A minibinder against proteasome subunit beta type-3

The binder covered a largely hydrophobic surface on the probable proteasome subunit beta type-3 of Schizosaccharomyces pombe. This surface was made mostly of loops, which presented phenylalanine rings, a proline and an isoleucine, with polar groups among them.

Target sequence: MSIMEYNGGSCVAMAGKNCVAIASDLRLGVQSISLTNNFPKVFAMGDKTYLGLTGLATDVQTLYELFRYKVNLYKFREERQIQPKTFANLVSSTLYEKRFGPYFSFPVVAGVSNDNTPFICGFDSIGCIDFAEDFIVSGTATEQLYGMCESVYEPNLEPDDLFETISQALLNAQDRDCISGWGCVVYVITADKCIKRLVKGRQD

Starting binder sequence: MSPEEQDRKLRAIVRLFERALRMIDAAGSDLARGYRIYRDHKARMEAIAAGDADLEYAVNHRTNFLNALLASQ

Structure prediction before any mutation:
Amino acid sequence: MSIMEYNGGSCVAMAGKNCVAIASDLRLGVQSISLTNNFPKVFAMGDKTYLGLTGLATDVQTLYELFRYKVNLYKFREERQIQPKTFANLVSSTLYEKRFGPYFSFPVVAGVSNDNTPFICGFDSIGCIDFAEDFIVSGTATEQLYGMCESVYEPNLEPDDLFETISQALLNAQDRDCISGWGCVVYVITADKCIKRLVKGRQD
Amino acid sequence: MSPEEQDRKLRAIVRLFERALRMIDAAGSDLARGYRIYRDHKARMEAIAAGDADLEYAVNHRTNFLNALLASQ
């Protein structure tokens, strides 16, 4: 395992009224040294199911490619898009399979089910699912990010308000890092569509 | 040991590992504190794993990661 590839960074998901948001920073770094600011951590797994991966960059990429493969196989066999809860169970079993020698990447699932209900969850390193009705945080500086979420989150936010809330939580957590040029990517998923937005961070 | 007991011990190891990871992250560049956290949690995980080869591997895998993380600070 190469420590040169532990990239830092955070991912957050929030549930709103018939919608979810999932966001991450774009940082790739080693220790305190930033290598790039365009390293995606959030991936579509279906039209309304999204995956966030933080931790070691090589494990992020390995798990992304593995889950993309498994989801493509599911879509071929079942002839439908995977639902968020079904995908969460797939993540859980995949992590548990390697429970003695796990990946050091910490997934977050966010999506809108076919019945228009929001779904979010996190996982520990061996696949135990952390179901939440409000928000899930993964990555570095999680205590600060949880604190921001507790401060700004309200239940049943509409999509535009959810976007503002998740952006505020993630960007304010980044201010403590002193690394300039940071921003984040925010996805807001509703029953009808997904909107991806880039949000610039503060420079000072 | 039964599969159920092994799973309970593995989950205890995982909780200690994840706590250590958060504490080491919070300690930042304070390497003396970081290594104290590492040594304390390593000893606790090893005590849980003693006598089971799969659990000993699981502890070694995790403590190697923690040590490499600290050595890179």
């Amino acid at each position: 395992m190469s420590i040169m590839e532990y990239n830092g960074g955070s991912c957050v998901a929030m549930a709103g009224k018939n919608c979810v948001a999932i966001a991450s920073d774009l940082r790739l770094g080693v220790q305190s040294i930033s290598l790039t600011n365009n390293f995606p951590k959030v991936f579509a797994m279906g039209d309304k199911t999204y995956l966030g991966l933080t931790g070691l960059a090589t494990d992020v990429q390995t798990l992304y490619e593995l889950f993309r493969y498994k989801v493509n196989l599911y879509k071929f066999r079942e002839e439908r898009q995977i639902q968020p809860k079904t995908f969460a169970n797939l993540v859980s079993s995949t992590l548990y399979e390697k429970r003695f020698g796990p990946y050091f990447s910490f997934p977050v699932v966010a999506g809108v089910s076919n019945d228009n209900t929001p779904f979010i969850c996190g996982f520990d390193s061996i696949g135990c699912i952390d179901f939440a009705e409000d928000f899930i945080v993964s990555g570095t500086a999680t205590e600060q990010l949880y604190g921001m979420c507790e401060s700004v989150y309200e239940p049943n936010l509409e999509p535009d308000d959810l976007f503002e809330t998740i952006s505020q939580a993630l960007l304010n957590a980044q201010d403590r890092d002193c690394i300039s040029g940071w921003g984040c990517v925010v996805y807001v998923i509703t029953a009808d569509k997904c909107i991806k937005r880039l949000v610039k961070g503060r420079q000072d | 040991m039964s599969p159920e007991e092994q799973d309970r011990k593995l989950r205890a190891i995982v909780r200690l590992f994840e706590r250590a990871l958060r504490m080491i992250d919070a300690a930042g560049s304070d390497l003396a504190r970081g290594y104290r956290i590492y040594r304390d949690h390593k000893a606790r995980m090893e005590a849980i794993a003693a006598g089971d080869a799969d659990l000993e591997y699981a502890v070694n895998h995790r403590t190697n990661f923690l040590n490499a993380l600290l050595a890179s600070q």

The 73-residue binder met the target with its first and third helices. Helix 1 ran past target Y96, F100, I126, S125 and F106, while helix 3 lay along the target loop from R99 to F104 and reached toward target Y6 and Q31. All structures and outcomes here were computational predictions, untested by experiment. Each variant was made from the template, meaning the best design so far, and compared with it.

The first mutation was L10S, in helix 1, where the leucine lay against target R99, F100 and I126. The variant ranked far worse, and the binder could not be placed reliably on the target. Serine is small and polar, so it probably left a gap where leucine had joined several target side chains in a hydrophobic cluster.

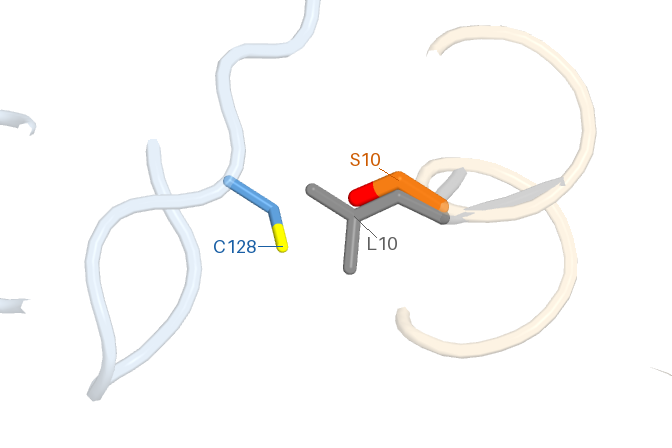
L10S near target C128, with the old binder laid onto the new pose, the old side chain in gray, the new one in orange and the target in blue. Dashes in these pictures mark polar contacts in a single prediction; some don't hold up in repeat predictions, and the text doesn't count them.

H61Y changed a helix 3 histidine that touched target G101, P102 and F104 and formed a hydrogen bond to the P102 backbone. Predicted affinity rose, and this variant became the template. Tyrosine kept all those interactions, and binder F65 gained contact with target I3. The larger ring may have covered the proline and phenylalanine more fully.

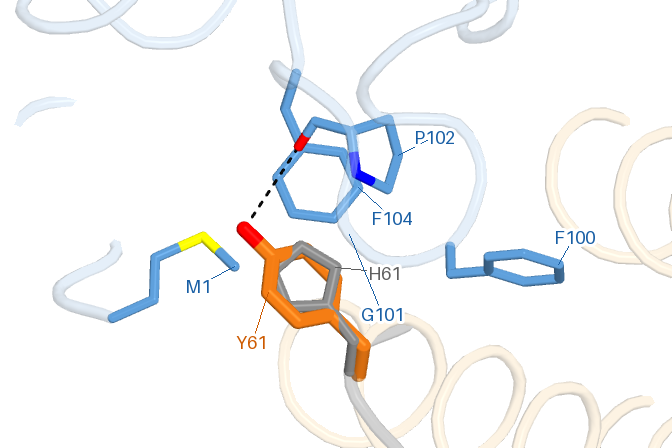
H61Y beside target G101, P102 and F104.

Next to that tyrosine, R62Y replaced an arginine that rested on target P102 and donated a hydrogen bond to the backbone of target R99. The variant came out behind in the prediction. The new ring touched target P102 and F104 and bonded to target S125 instead of R99, while binder E18 lost its bond to the S125 side chain. A bulky tyrosine here may have competed with E18, at a cost that added contacts along helix 1 did not repay.

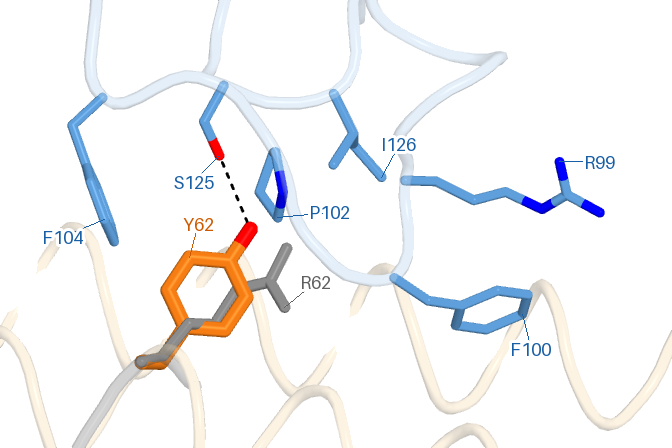
R62Y with target R99, P102, F104 and S125.

In D54Y, a helix 3 aspartate lying against target F100 became tyrosine. Predicted affinity fell sharply, and no dependable binding arrangement emerged. Although two aromatic rings can pair well, F100 was already surrounded by binder Q6, L10, Y57 and A58, and there was probably no room for another ring.

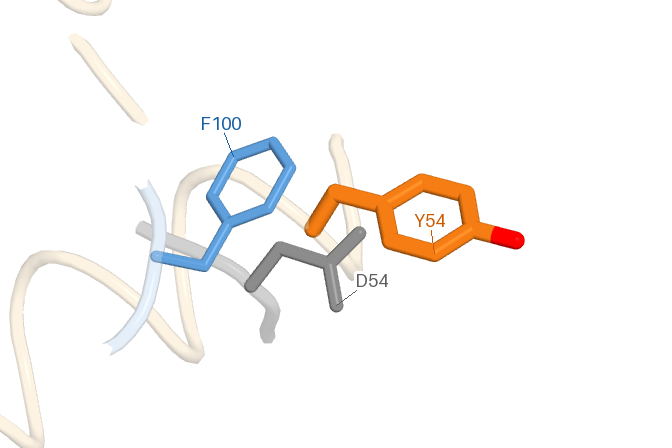
D54Y next to target F100.

Q6E altered the glutamine that met the same target F100 from helix 1. The ranking hardly moved, so the template was kept. Glutamate only grazed the ring, and binder Y61 lost its hydrogen bond to target P102, but binder E18 and S72 picked up contacts with target F106 and M4, respectively. These gains and losses may have cancelled.

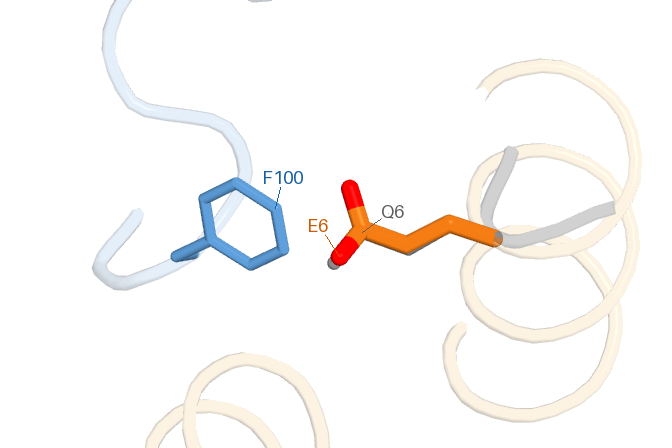
Q6E alongside target F100.

E18L replaced a helix 1 glutamate that formed hydrogen bonds to both the side chain and backbone of target S125, while pressing against the similarly charged target D124. This variant ranked far worse, with no trustworthy pose. Leucine removed the charge repulsion but could make neither hydrogen bond, which suggested that the bonds were worth more than the repulsion cost.

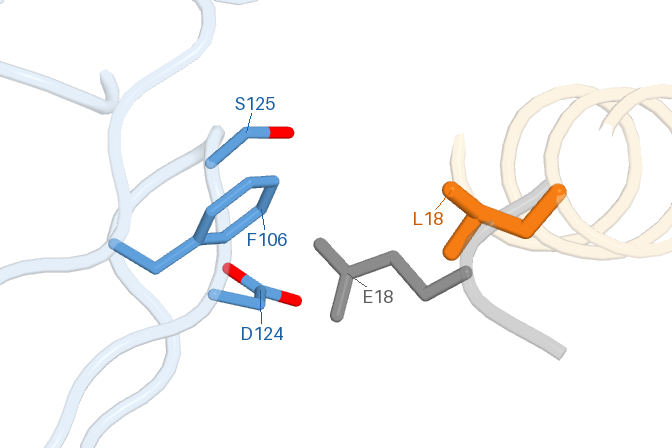
E18L with target F106, D124 and S125.

R11W put tryptophan in place of a helix 1 arginine that leaned on target I126. The design fell far behind in the prediction, and its position on the target became uncertain. An arginine can lay its flexible stem on a hydrophobic neighbor and turn its charge toward water, a fit that the broad, rigid indole probably could not reproduce.

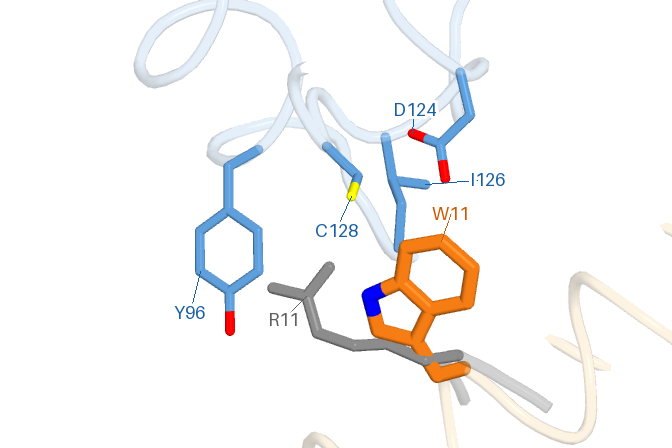
R11W among target Y96, D124, I126 and C128.

Farther along helix 1, D25H changed an aspartate that touched target T140 and bonded to the backbone of target A141. Predicted affinity stayed about level, and the mutation was not retained. Histidine still touched T140 and made hydrogen bonds to its backbone and to target N7, while binder F65 and A68 lost contact with target I3. One set of polar contacts seemed about as useful as the other.

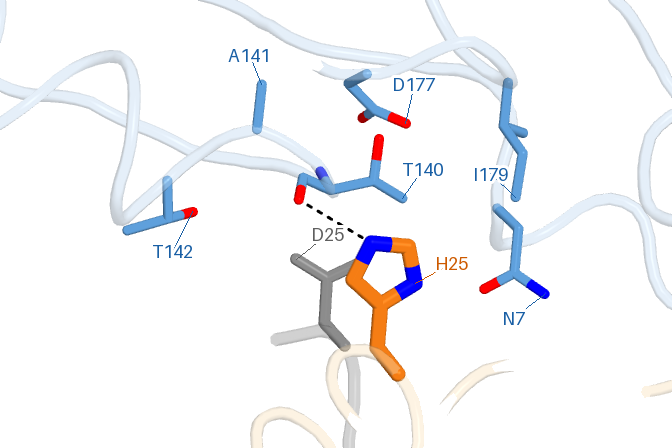
D25H near target N7, T140 and A141.

A58V enlarged a helix 3 alanine that sat against target F100. The result was a steep fall in predicted affinity, with no convincing placement of the binder. Valine adds only two carbons, but its branch lies right beside the backbone and probably kept the helix from approaching the target ring closely.

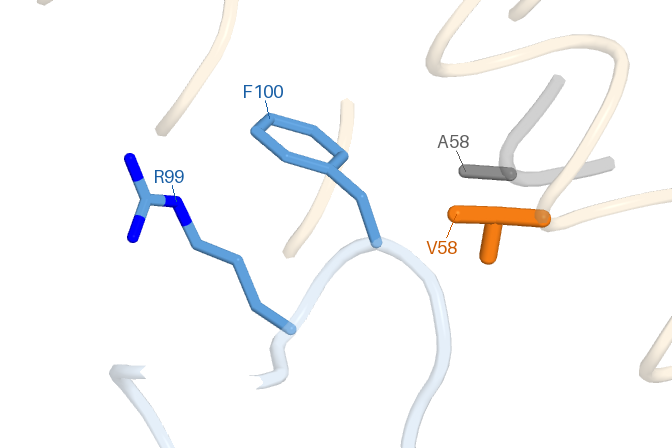
A58V beside target R99 and F100.

R22T shortened a helix 1 arginine that only brushed target T142. The variant ranked about the same and was set aside. Threonine was just as marginal a partner for T142, and contacts elsewhere were both gained and lost. This position appeared to contribute little to the interface.

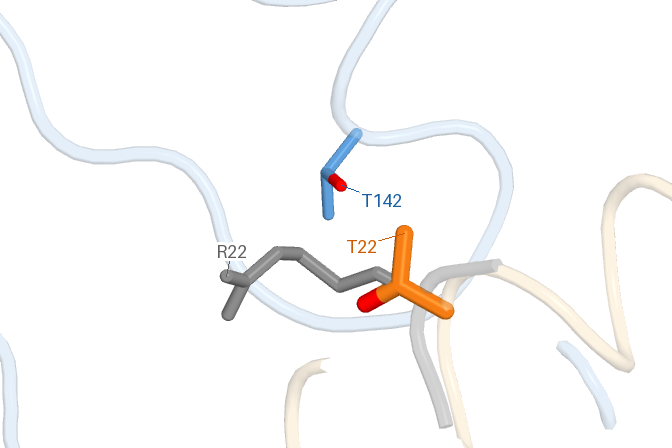
R22T near target T142.

D7E lengthened the helix 1 aspartate that formed a hydrogen bond with target Y96. It came out even in the prediction, leaving the template unchanged. Glutamate preserved the bond and also lay against the tyrosine. Either acid could apparently reach the hydroxyl, and the extra contact brought no clear benefit.

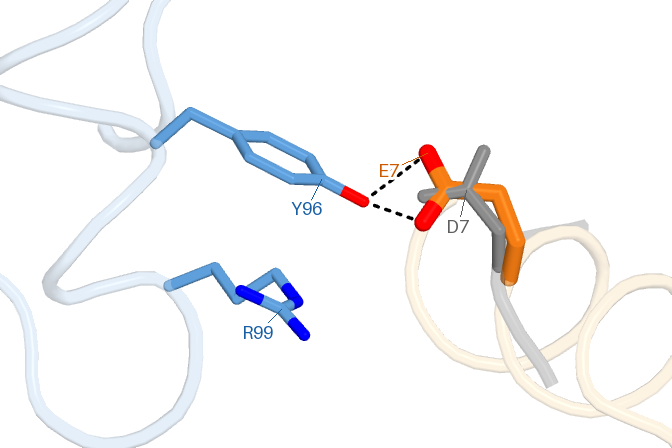
D7E with target Y96 and R99.

In helix 3, F65I replaced a phenylalanine nestled among target I3, Y6 and F104. The variant ranked far worse. Isoleucine made only glancing contact with I3, and the binder shifted, separating its F17 from target F104 and breaking the bonds from its E18 to target S125. The ring's reach and flat shape probably helped hold both helices in register.

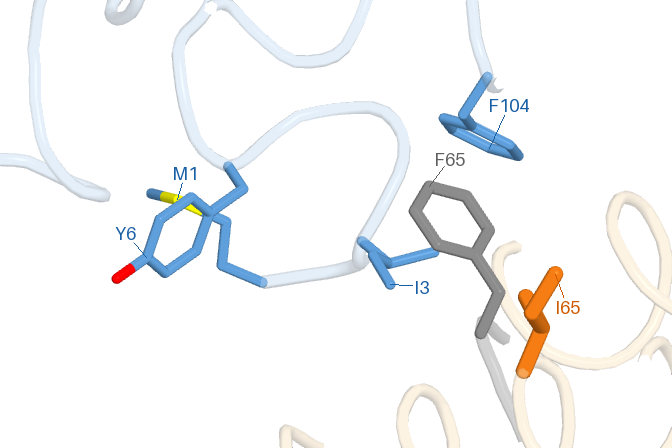
F65I among target M1, I3, Y6 and F104.

E18H substituted histidine for the glutamate that bonded to target S125 beside target D124. Predicted affinity dropped a long way, and the complex had no reliable geometry. Histidine can form hydrogen bonds, but its ring probably could not match the carboxylate's hold on both the serine hydroxyl and the backbone. Together with E18L, this pointed to a specific need for glutamate's shape and bonding.

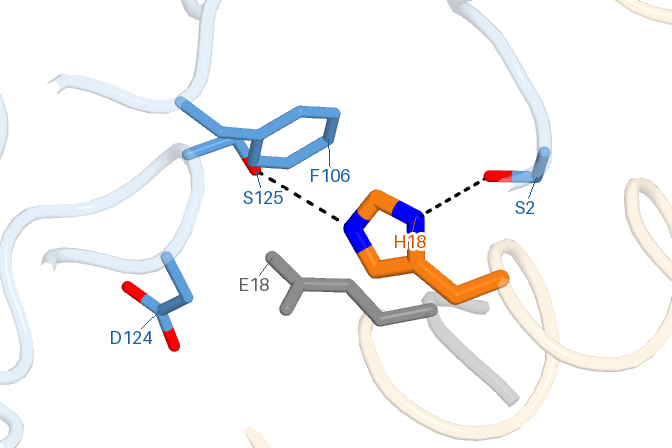
E18H near target F106, D124 and S125.

R62V exchanged the helix 3 arginine that touched target P102 and bonded to the target R99 backbone for valine. This variant came out far ahead in the prediction and became the template, now carrying H61Y+R62V. Valine kept the P102 contact without the hydrogen bond, binder Y61 lost its bond to P102, and binder E18 gained contact with target F106. The contacts alone did not explain so large a gain. Perhaps a compact nonpolar group fitted against the proline without tyrosine's bulk or the cost of confining a flexible, charged arginine.

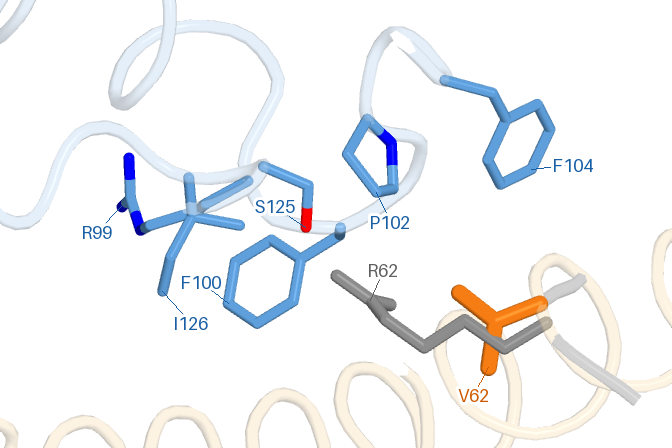
R62V with target R99, P102, F104 and S125.

D25F changed the helix 1 aspartate that, in this template, bonded to the backbone of target A141. The ranking was essentially unchanged, and aspartate stayed. Phenylalanine lay against target M4, N7 and T140, and binder L69 and S72 also reached M4, but binder F65 lost target Y6. As with histidine at this position, the new contacts seemed to rearrange the edge of the interface without improving it.

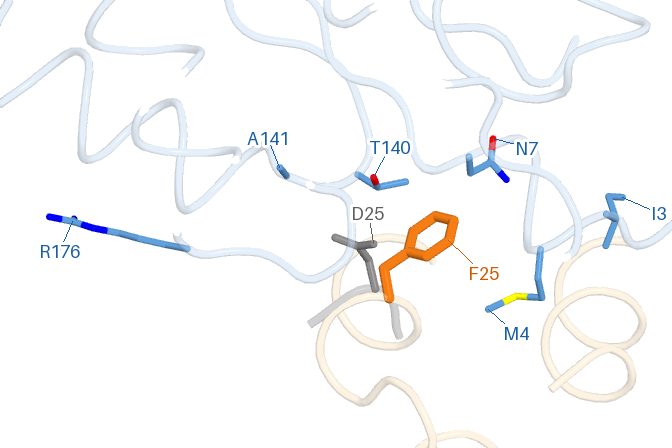
D25F beside target M4, N7, T140 and A141.

F65M replaced the helix 3 ring that now contacted target M1, Y6, L56 and F104. Predicted affinity fell steeply, and no well-defined pose remained. Neither flexible methionine nor branched isoleucine had stood in for phenylalanine, so this pocket probably needed an aromatic ring as well as hydrophobicity.

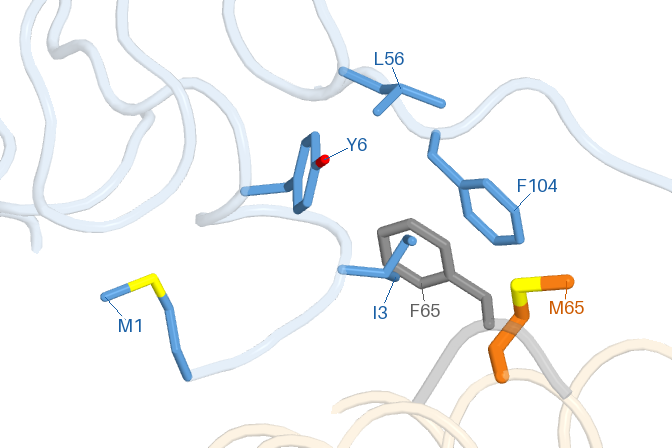
F65M among target M1, I3, Y6, L56 and F104.

F17H altered the helix 1 phenylalanine that rested against target F104. The variant landed far behind the template in the prediction. Histidine scarcely reached F104, although binder A68 and S72 gained contacts with target M4 and Q31, respectively. The smaller, more polar ring was probably a poor partner for this hydrophobic part of the target.

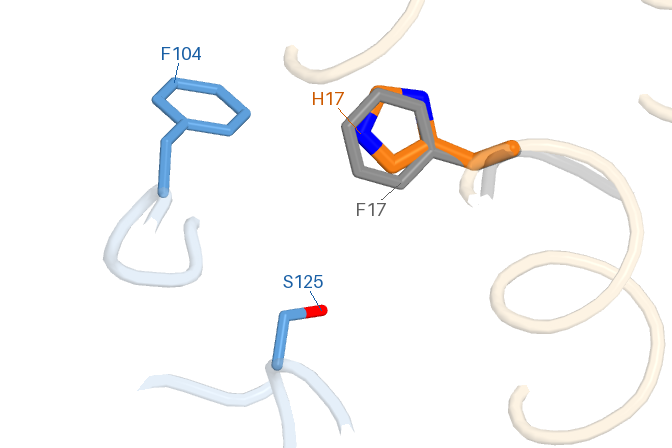
F17H with target F104 and S125.

Y35R changed a helix 2 tyrosine that had no lasting contact with the target. The variant ranked slightly better and became the template. Arginine made no consistent contact either, so the interface did not explain the small gain. An effect on the binder's own fold or overall charge was possible.

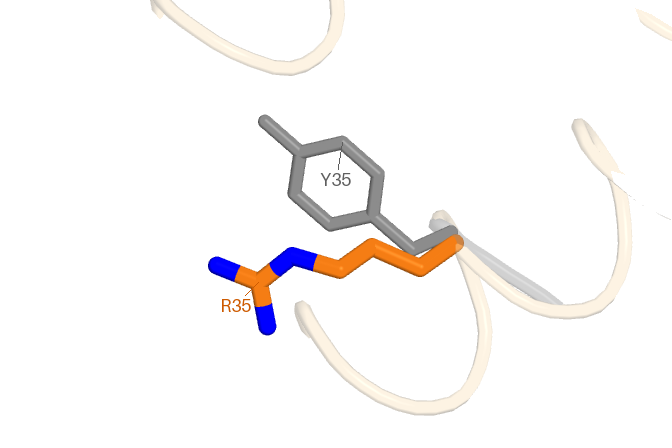
Y35R, with no target residue close enough to be drawn.

The best design overall carried Y35R+H61Y+R62V. It ranked far better than the starting binder, and its interface was predicted with confidence.

Final binder sequence: MSPEEQDRKLRAIVRLFERALRMIDAAGSDLARGRRIYRDHKARMEAIAAGDADLEYAVNYVTNFLNALLASQ

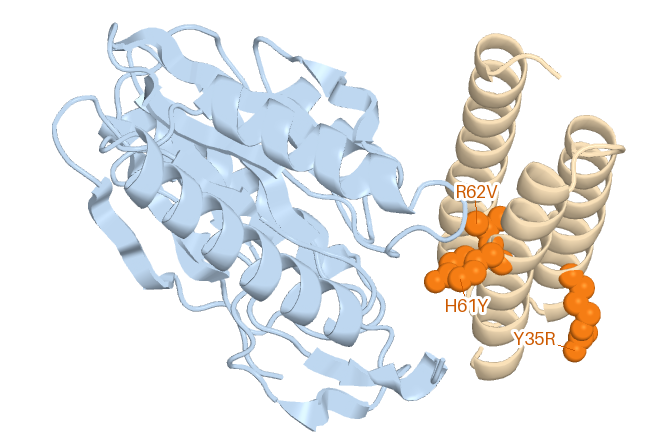
The whole final complex, with the target in pale blue, the binder in pale orange and the side chains that differ from the start as orange spheres.

Taken together, the predictions favored a close hydrophobic fit around the target loop from F100 to F104. Target F104 was best served by aromatic binder residues, with phenylalanine at 17 and 65 and tyrosine at 61. Target P102 favored compact valine at binder position 62, the largest single improvement. Around target F100, the preferred binder residues were leucine at 10, which also reached target I126, a small alanine at 58 and a short side chain such as aspartate at 54. The main polar anchor appeared to be binder E18, bonded to target S125 despite the neighboring negative charge.

The predictions disfavored large rings at binder positions 11, 54 and 62, added bulk at 58, smaller polar residues at 10 and 17, nonaromatic residues at 65 and loss of the glutamate at 18. Positions 6, 7, 22 and 25 accepted the substitutions tried without clear gain. The favored binder kept its aromatic contacts and its hydrogen bonds to target S125, with each side chain facing the target loop sized to the space available.